Designing a small helical binder for FlgB

The binder covered a largely helical surface of FlgB, a flagellar basal body rod protein from a Poribacteria bacterium. Helices near both ends of the target chain supplied most of this surface, with leucines and aromatic rings lying among polar and charged side chains.

Target sequence: MQNAMFDNTVRTLSTTLDYSLRRHKVIAANMANVETPNFKARDLPFNAYLKAGLRRVENDRSAAAAFQQPRLVFDTTGETRLDGNNVNAENEMIKLMKNSGLHSLAVDLIKYKFSTLREALRPSR

Starting binder, 83 residues: MSEEELEEFLDFAEEDPDEFLPILKKHAPEIAEKYLKSKKEFGLIRMSKKERLKQRKEISKENPEFKELMKVLYDEYKEAAEN

Here is the predicted structure of the unmutated complex.
């Protein structure tokens, strides 16, 4: 028997932690390769990842497939330099800050959910 | 979710991680493992309270599904606190 902690809310927050960890590593790899010839920056789309996890649209195979197979995409917003590299350090720092904010929010929401459980288990004073 | 509600939500989430972690490990050990791994990777995050609030507002705007989740959790907390 599982309690409310394993409902869709908890699963979504766990998925968000997984996403933020994966994106963090992608951003770190981009930054580590800012001087690597022919390296192309990559990213991990958030909305498709989270949307599939929240909705459970049983009649939409596209949404289910996107949730199960989140793909790295090439980030083409940076200019390609003479060595073929397109990593833009400023853009990667922006990604890092936004992803860190998402991670922080997911952590806070997990704390919030389990604090509600803690109050329900605490004896009356 | 108003800006005041987001700020109240953020203030609540400033609880001591040591008190939170044993409860998380007991009831959701897989999530506790992910949290600890993520804390290690994000350990140097130094965002001011104002910046964290701004990011949450932007996340809510860009992600309607996440906005709904935040609202549900906030309502659950308010109901528990009133009882």

All structures and binding outcomes were computed, not measured. Each candidate was built from the best design so far, the reference, and compared with it. Substituted residues are always the binder's, and the partners they touch are the target's.

The first candidate changed Glu58, which grazed the target's Lys98, to Phe. With this substitution, affinity was predicted to be lower. The ring found no lasting partner, so it probably left a greasy group exposed where a charge had been better suited.

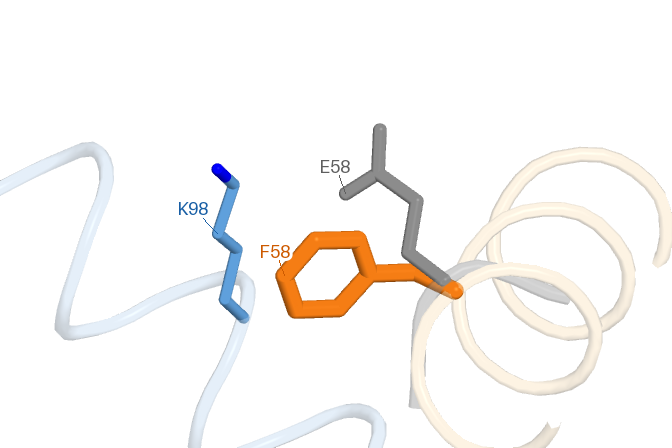
Glu58 to Phe near Lys98, with the old side chain gray, the new one orange and target residues blue. Each close-up shows one of several predicted models, with close polar atoms joined by dashes; some don't hold up in repeat predictions, and the text doesn't count them.

Ala28 to Val, Lys37 to Phe and Arg52 to Leu came together. The old residues lay, respectively, against Phe114, against Leu21 and in a salt bridge with Asp108. This binder was expected to bind far less avidly than the reference. No reliable bound arrangement emerged, so the cause could not be traced.

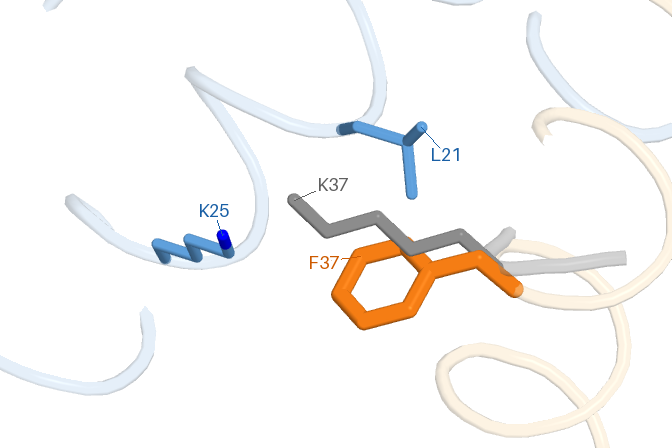
Lys37 to Phe, with the target's Leu21 and Lys25.

Ala28 to Leu was modeled alone, at the loop position touching Phe114, and it appeared to impair binding. Leucine added Val10, but the binder's Met47 and Gln55 both left Gly101. Extra bulk here may have shifted the binder's seating.

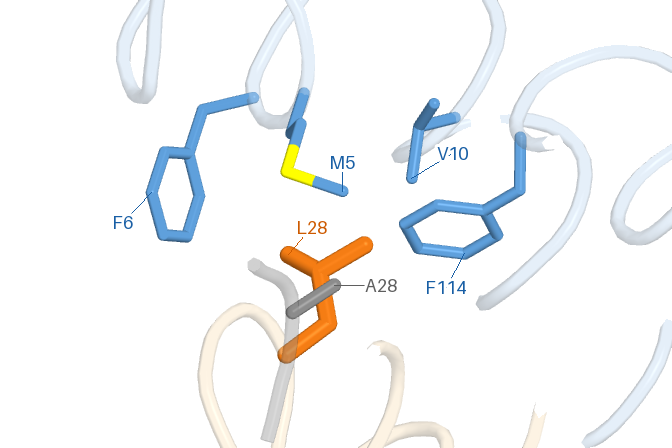
Ala28 to Leu, with the target's Val10 and Phe114.

The next candidate combined Phe12 to Lys, His27 to Glu and Ser38 to Thr. Phe12 had touched Tyr112 and Ser115, His27 had touched Leu117, and Ser38 had rested on Leu21 and hydrogen-bonded to His103. Predicted affinity was about unchanged. Lys12 had no stable partner, while Glu27 added Phe114 and Thr38 added Leu17, so gains and losses may have canceled.

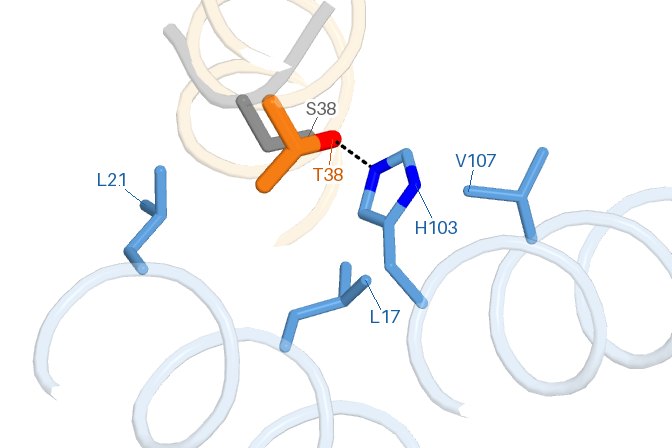
Ser38 to Thr, with the target's Leu17, Leu21 and His103.

Ala13 to Lys, Lys34 to His and Phe42 to Leu followed. Ala13 had lain against Asp108, Lys34 had bonded to Ser14 and Asp18, and Phe42 had sat among Ser20, Leu21, His24, Ser100 and His103. The binder was expected to bind less avidly than the reference. Its placement was too uncertain to explain why.

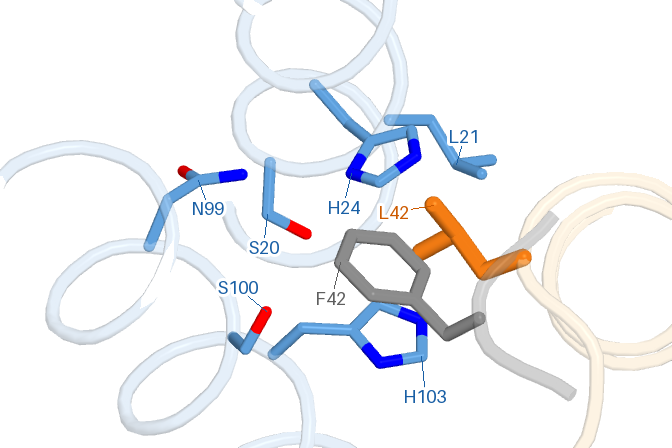
Phe42 to Leu, with the target's Ser20, Leu21, His24, Ser100 and His103.

Ile31, in the third helix, touched Val10, Ser14 and Ile110. Changing it to Leu appeared to enhance binding in the model. Leucine kept those partners and added Leu13 and Phe114. It branches farther from the backbone than isoleucine, which probably let it fill this hydrophobic patch better. This candidate became the reference.

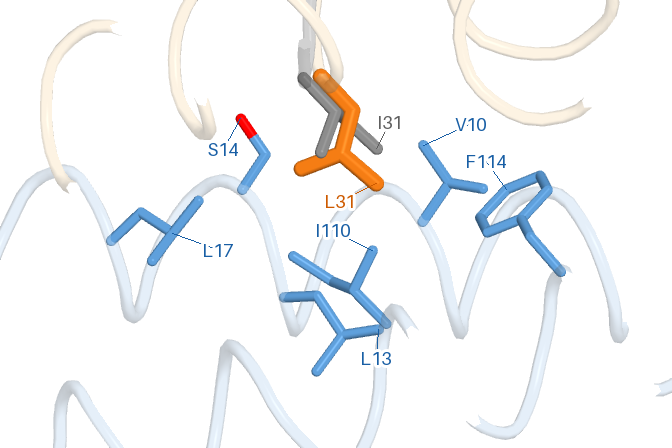
Ile31 to Leu, with the target's Val10, Leu13, Ser14, Ile110 and Phe114.

Leu31 to Met, in that patch, came with Lys34 to Ala, at the link to Ser14 and Asp18, and Glu65 to Asp, beside Leu54. Affinity was predicted to be much lower. Methionine retained the hydrophobic partners, but Ala34 touched only Leu17 and Asp65 made glancing contacts. The lost lysine salt bridge was a plausible cause, though it was not isolated.

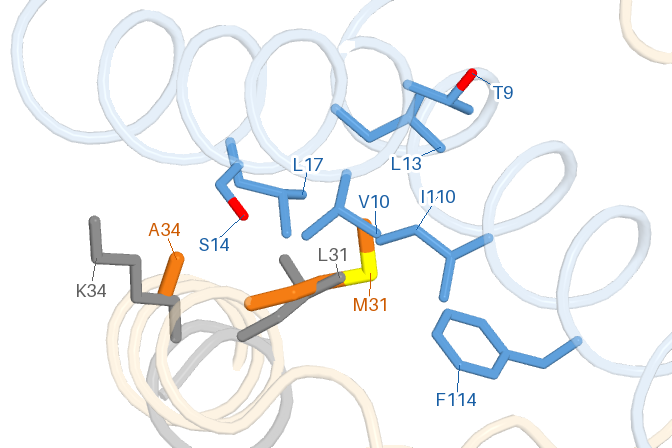
Leu31 to Met and Lys34 to Ala, with the target's Val10, Ser14, Leu17 and Phe114.

Gln55, which lay against Lys98 and Gly101, was changed to Glu. The binder was expected to bind about as avidly as the reference. Glutamate formed a salt bridge with Lys98 but left Gly101. Surface ion pairs often gain little, because water already solvates both charges well.

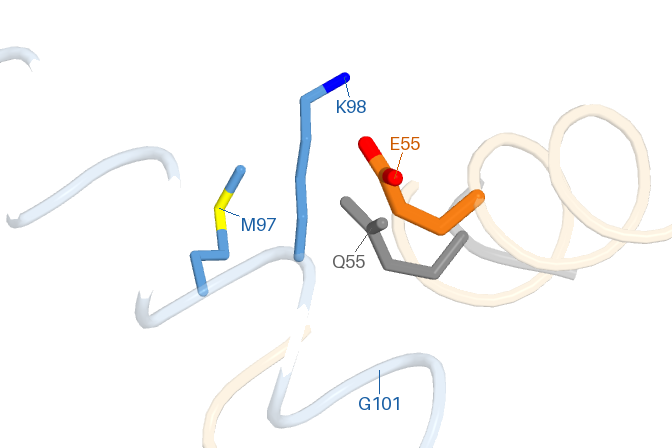
Gln55 to Glu, with the target's Lys98 and Gly101.

Met47 reached from a loop to Met97, Ser100 and Gly101. Modeled as Val, it appeared to weaken binding. Valine only brushed Ser100 and was probably too short to span the gap.

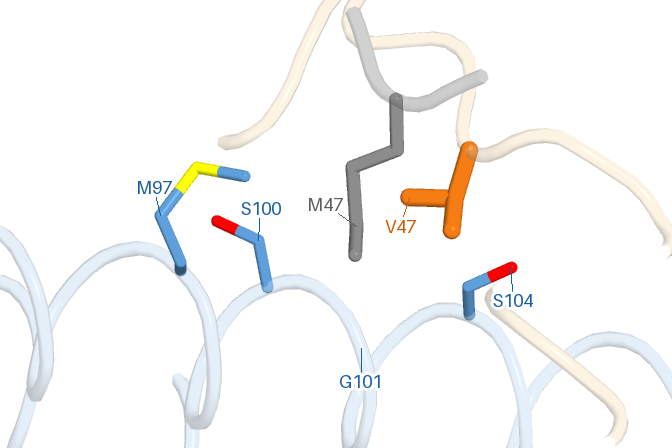
Met47 to Val, with the target's Met97, Ser100 and Gly101.

Lys37, on Leu21 and near the like-charged Lys25, became Tyr. Predicted affinity stayed about the same. Tyrosine kept the Leu21 contact without the charge, suggesting that any repulsion had been minor.

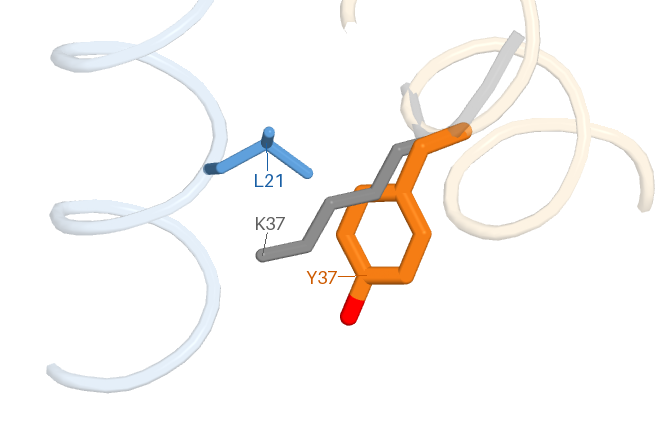
Lys37 to Tyr, with the target's Leu21.

Leu31, spanning the patch from Val10 to Phe114, was changed to Val. This binder was expected to bind less avidly than the reference. Valine only skimmed Val10, Ser14 and Ile110, apparently leaving the patch underfilled.

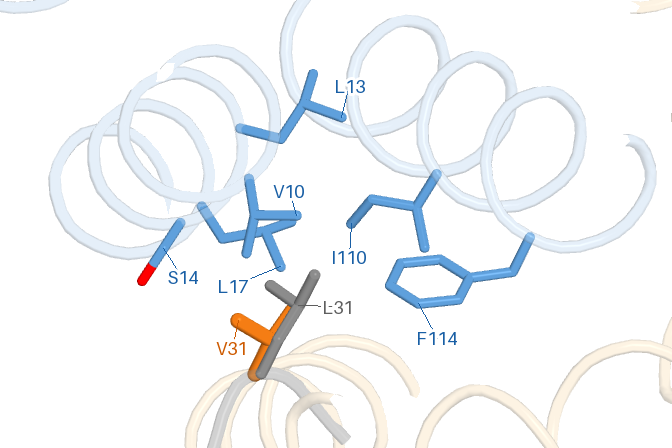
Leu31 to Val, with the target's Val10, Ser14, Ile110 and Phe114.

Ser38 to Thr, Arg56 to Tyr and Asn63 to Gln were modeled together. Ser38 had contacted Leu21 and His103, Arg56 had engaged Ser104, Leu105 and Asp108, and Asn63 had touched Phe46. The combination appeared to enhance binding. Thr38 kept the hydrogen bond to His103 and traded Leu21 for Leu17, while Gln63 added a hydrogen bond to Asn47. Tyr56 lay along arginine's former partners and hydrogen-bonded to them, a ring with a hydroxyl plausibly suiting this partly polar surface. No single substitution could be credited, and all three entered the new reference.

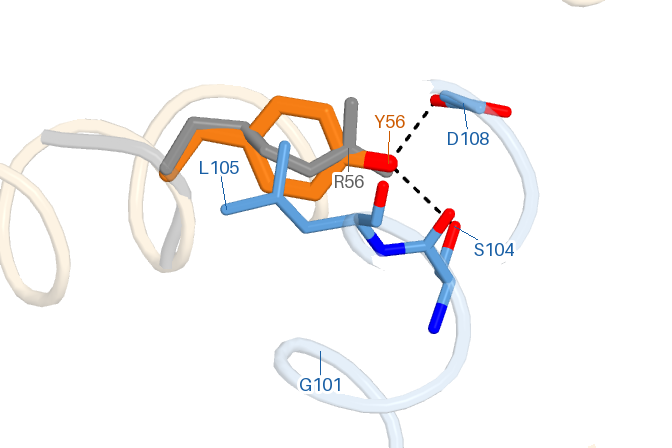
Arg56 to Tyr, with the target's Ser104, Leu105 and Asp108.

Next came Asp16 to Ile, Phe20 to Ile and Gln55 to Glu. Asp16 had no regular partner, Phe20 touched Ile110 and Lys111, and Gln55 touched Lys98 and Gly101. Affinity was predicted to fall. Ile16 gained Lys111 and Tyr112 and the other two kept their partners, but the binder's Glu19 lost its salt bridge to Arg118. The contacts did not settle the cause.

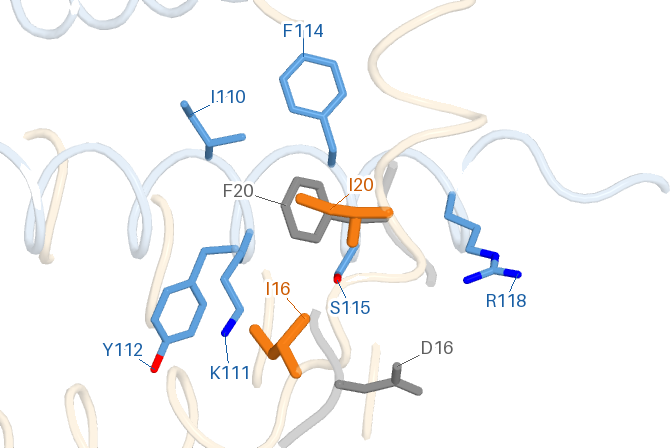
Phe20 to Ile and Asp16 to Ile, with the target's Ile110, Lys111 and Tyr112.

Glu19 to Asp, at the Arg118 salt bridge, joined Met47 to Leu, beside Met97, Ser100 and Gly101, and Glu65 to Ile, which had grazed Leu50. The binder was expected to bind about as avidly as the reference. Asp19 preserved the bridge, Leu47 still reached Met97 and Ser100, and Ile65 remained peripheral. Leucine seemed to supply the length that valine had lacked.

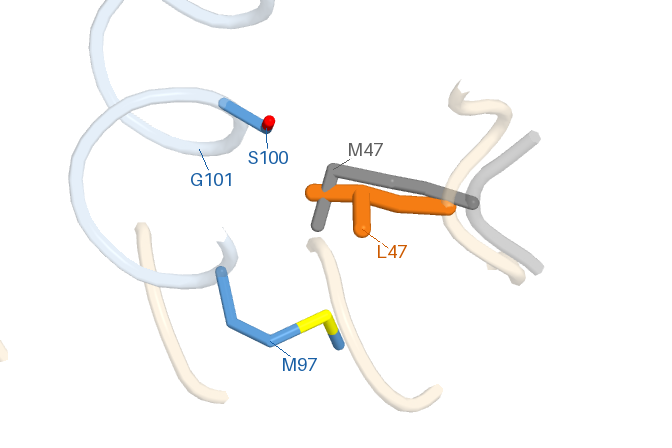
Met47 to Leu, with the target's Met97, Ser100 and Gly101.

Asp16 to Tyr, Tyr56 to Phe and Gln63 to Ile changed a residue without a fixed partner, the contact with Ser104, Leu105 and Asp108, and the contact with Phe46 and Asn47. Modeled binding appeared greatly impaired. Tyr16 touched Ser115 and Ile63 added Leu50, but Phe56 retained only Leu105. The hydrogen bonds at positions 56 and 63 vanished, a likely cost that could not be apportioned.

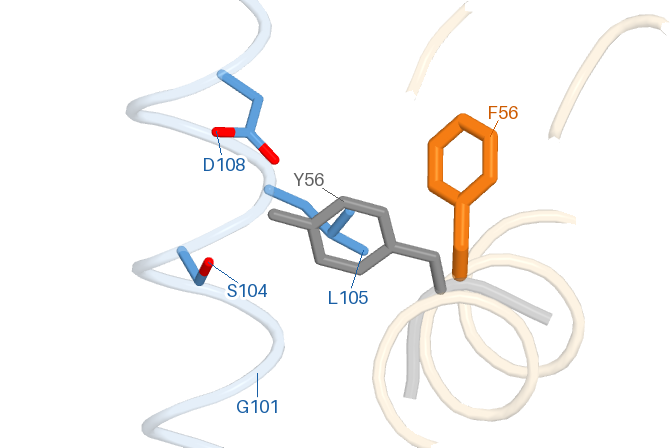
Tyr56 to Phe, with the target's Ser104, Leu105 and Asp108.

Leu31 to Ile came with Lys34 to Arg and Tyr77 to His. Leu31 had touched Ser14, Ile110 and Phe114, Lys34 had bonded to Ser14 and Asp18, and Tyr77 had covered Tyr112, Ser115 and Thr116. Predicted affinity was lower. Ile31 lost Phe114, Arg34 lost the salt bridge and approached the target's like-charged Arg56, and His77 kept only Tyr112. Each may have contributed.

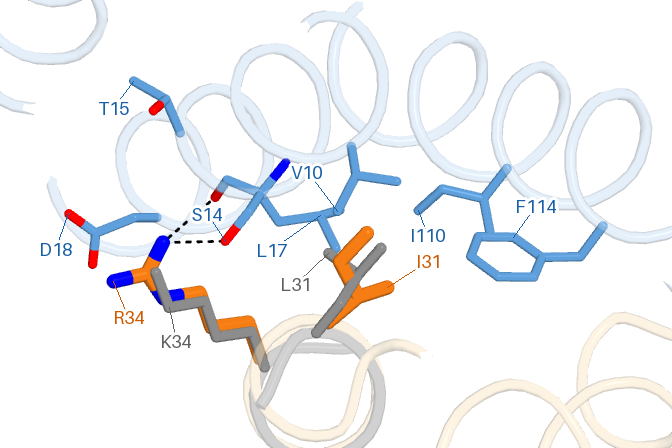
Leu31 to Ile and Lys34 to Arg, with the target's Ser14, Asp18, Ile110 and Phe114.

Phe12, against Lys111 and Tyr112, became Glu. The binder was expected to bind about as avidly as the reference. Glutamate still touched Tyr112, as now did the binder's Ala13, so the ring seemed dispensable.

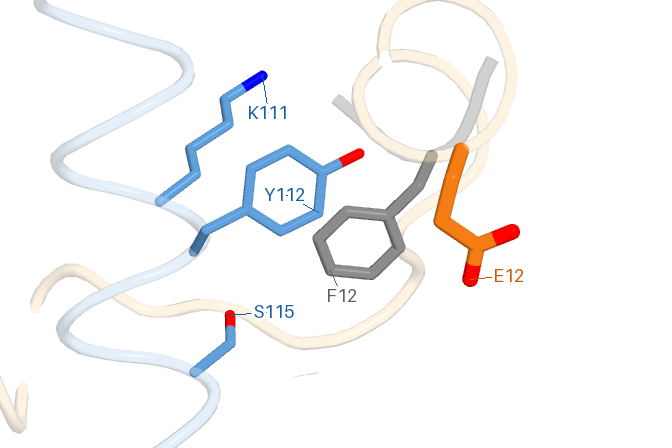
Phe12 to Glu, with the target's Lys111 and Tyr112.

Phe9 to Leu, Phe66 to Val and Glu76 to Gln were modeled together. Both rings had touched Leu105 and Leu109 among other partners, while Glu76 had brushed Thr116. The set appeared to impair binding. Leu9 kept only Leu109 and Tyr112, Val66 kept only Phe46, and Gln76 stayed marginal. The smaller side chains probably left hydrophobic surface uncovered.

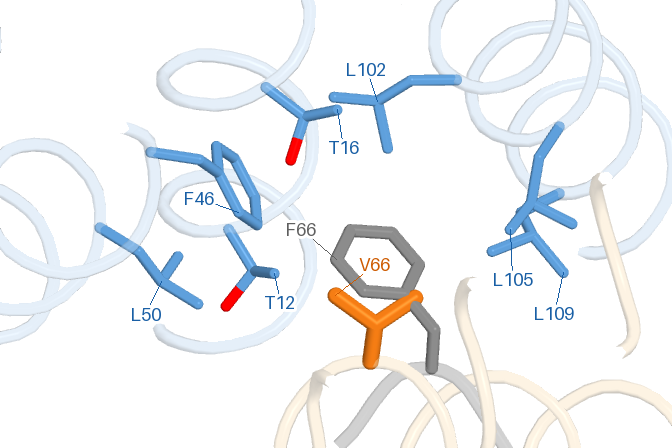
Phe66 to Val, with the target's Thr16, Phe46, Leu102, Leu105 and Leu109.

The best design overall carried Ile31 to Leu, Ser38 to Thr, Arg56 to Tyr and Asn63 to Gln. It was predicted to bind far better than the starting binder, with a confidently modeled interface.

Final sequence: MSEEELEEFLDFAEEDPDEFLPILKKHAPELAEKYLKTKKEFGLIRMSKKERLKQYKEISKEQPEFKELMKVLYDEYKEAAEN

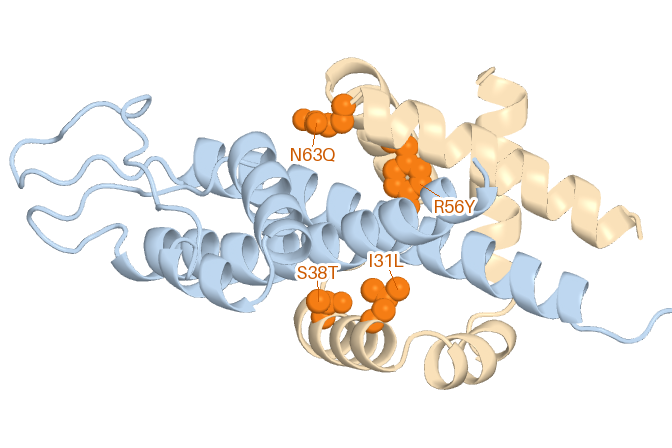
The final complex, with the target pale blue, the binder pale orange and side chains that differ from the start as orange spheres.

The predictions favored a binder that filled this target's hydrophobic patches and satisfied the polar groups beside them. The clearest preferences were leucine at binder position 31, against the target's Ile110 and Phe114, a small residue at 28, and a long nonpolar side chain at 47. Evidence from combined substitutions also favored aromatic rings at binder positions 9 and 66 over the target's Leu105 and Leu109, Tyr56 against the target's Ser104 and Asp108, and Lys34 paired with the target's Asp18. The binder's Thr38 and Gln63 supplied further hydrogen bonds, and its Glu19 a salt bridge. Binder positions 12, 37 and 55 tolerated changes of charge. The predictions argued against shortening the hydrophobic anchors, stripping away hydrogen-bonding groups, and placing a ring at binder position 58, where it had nothing to rest on.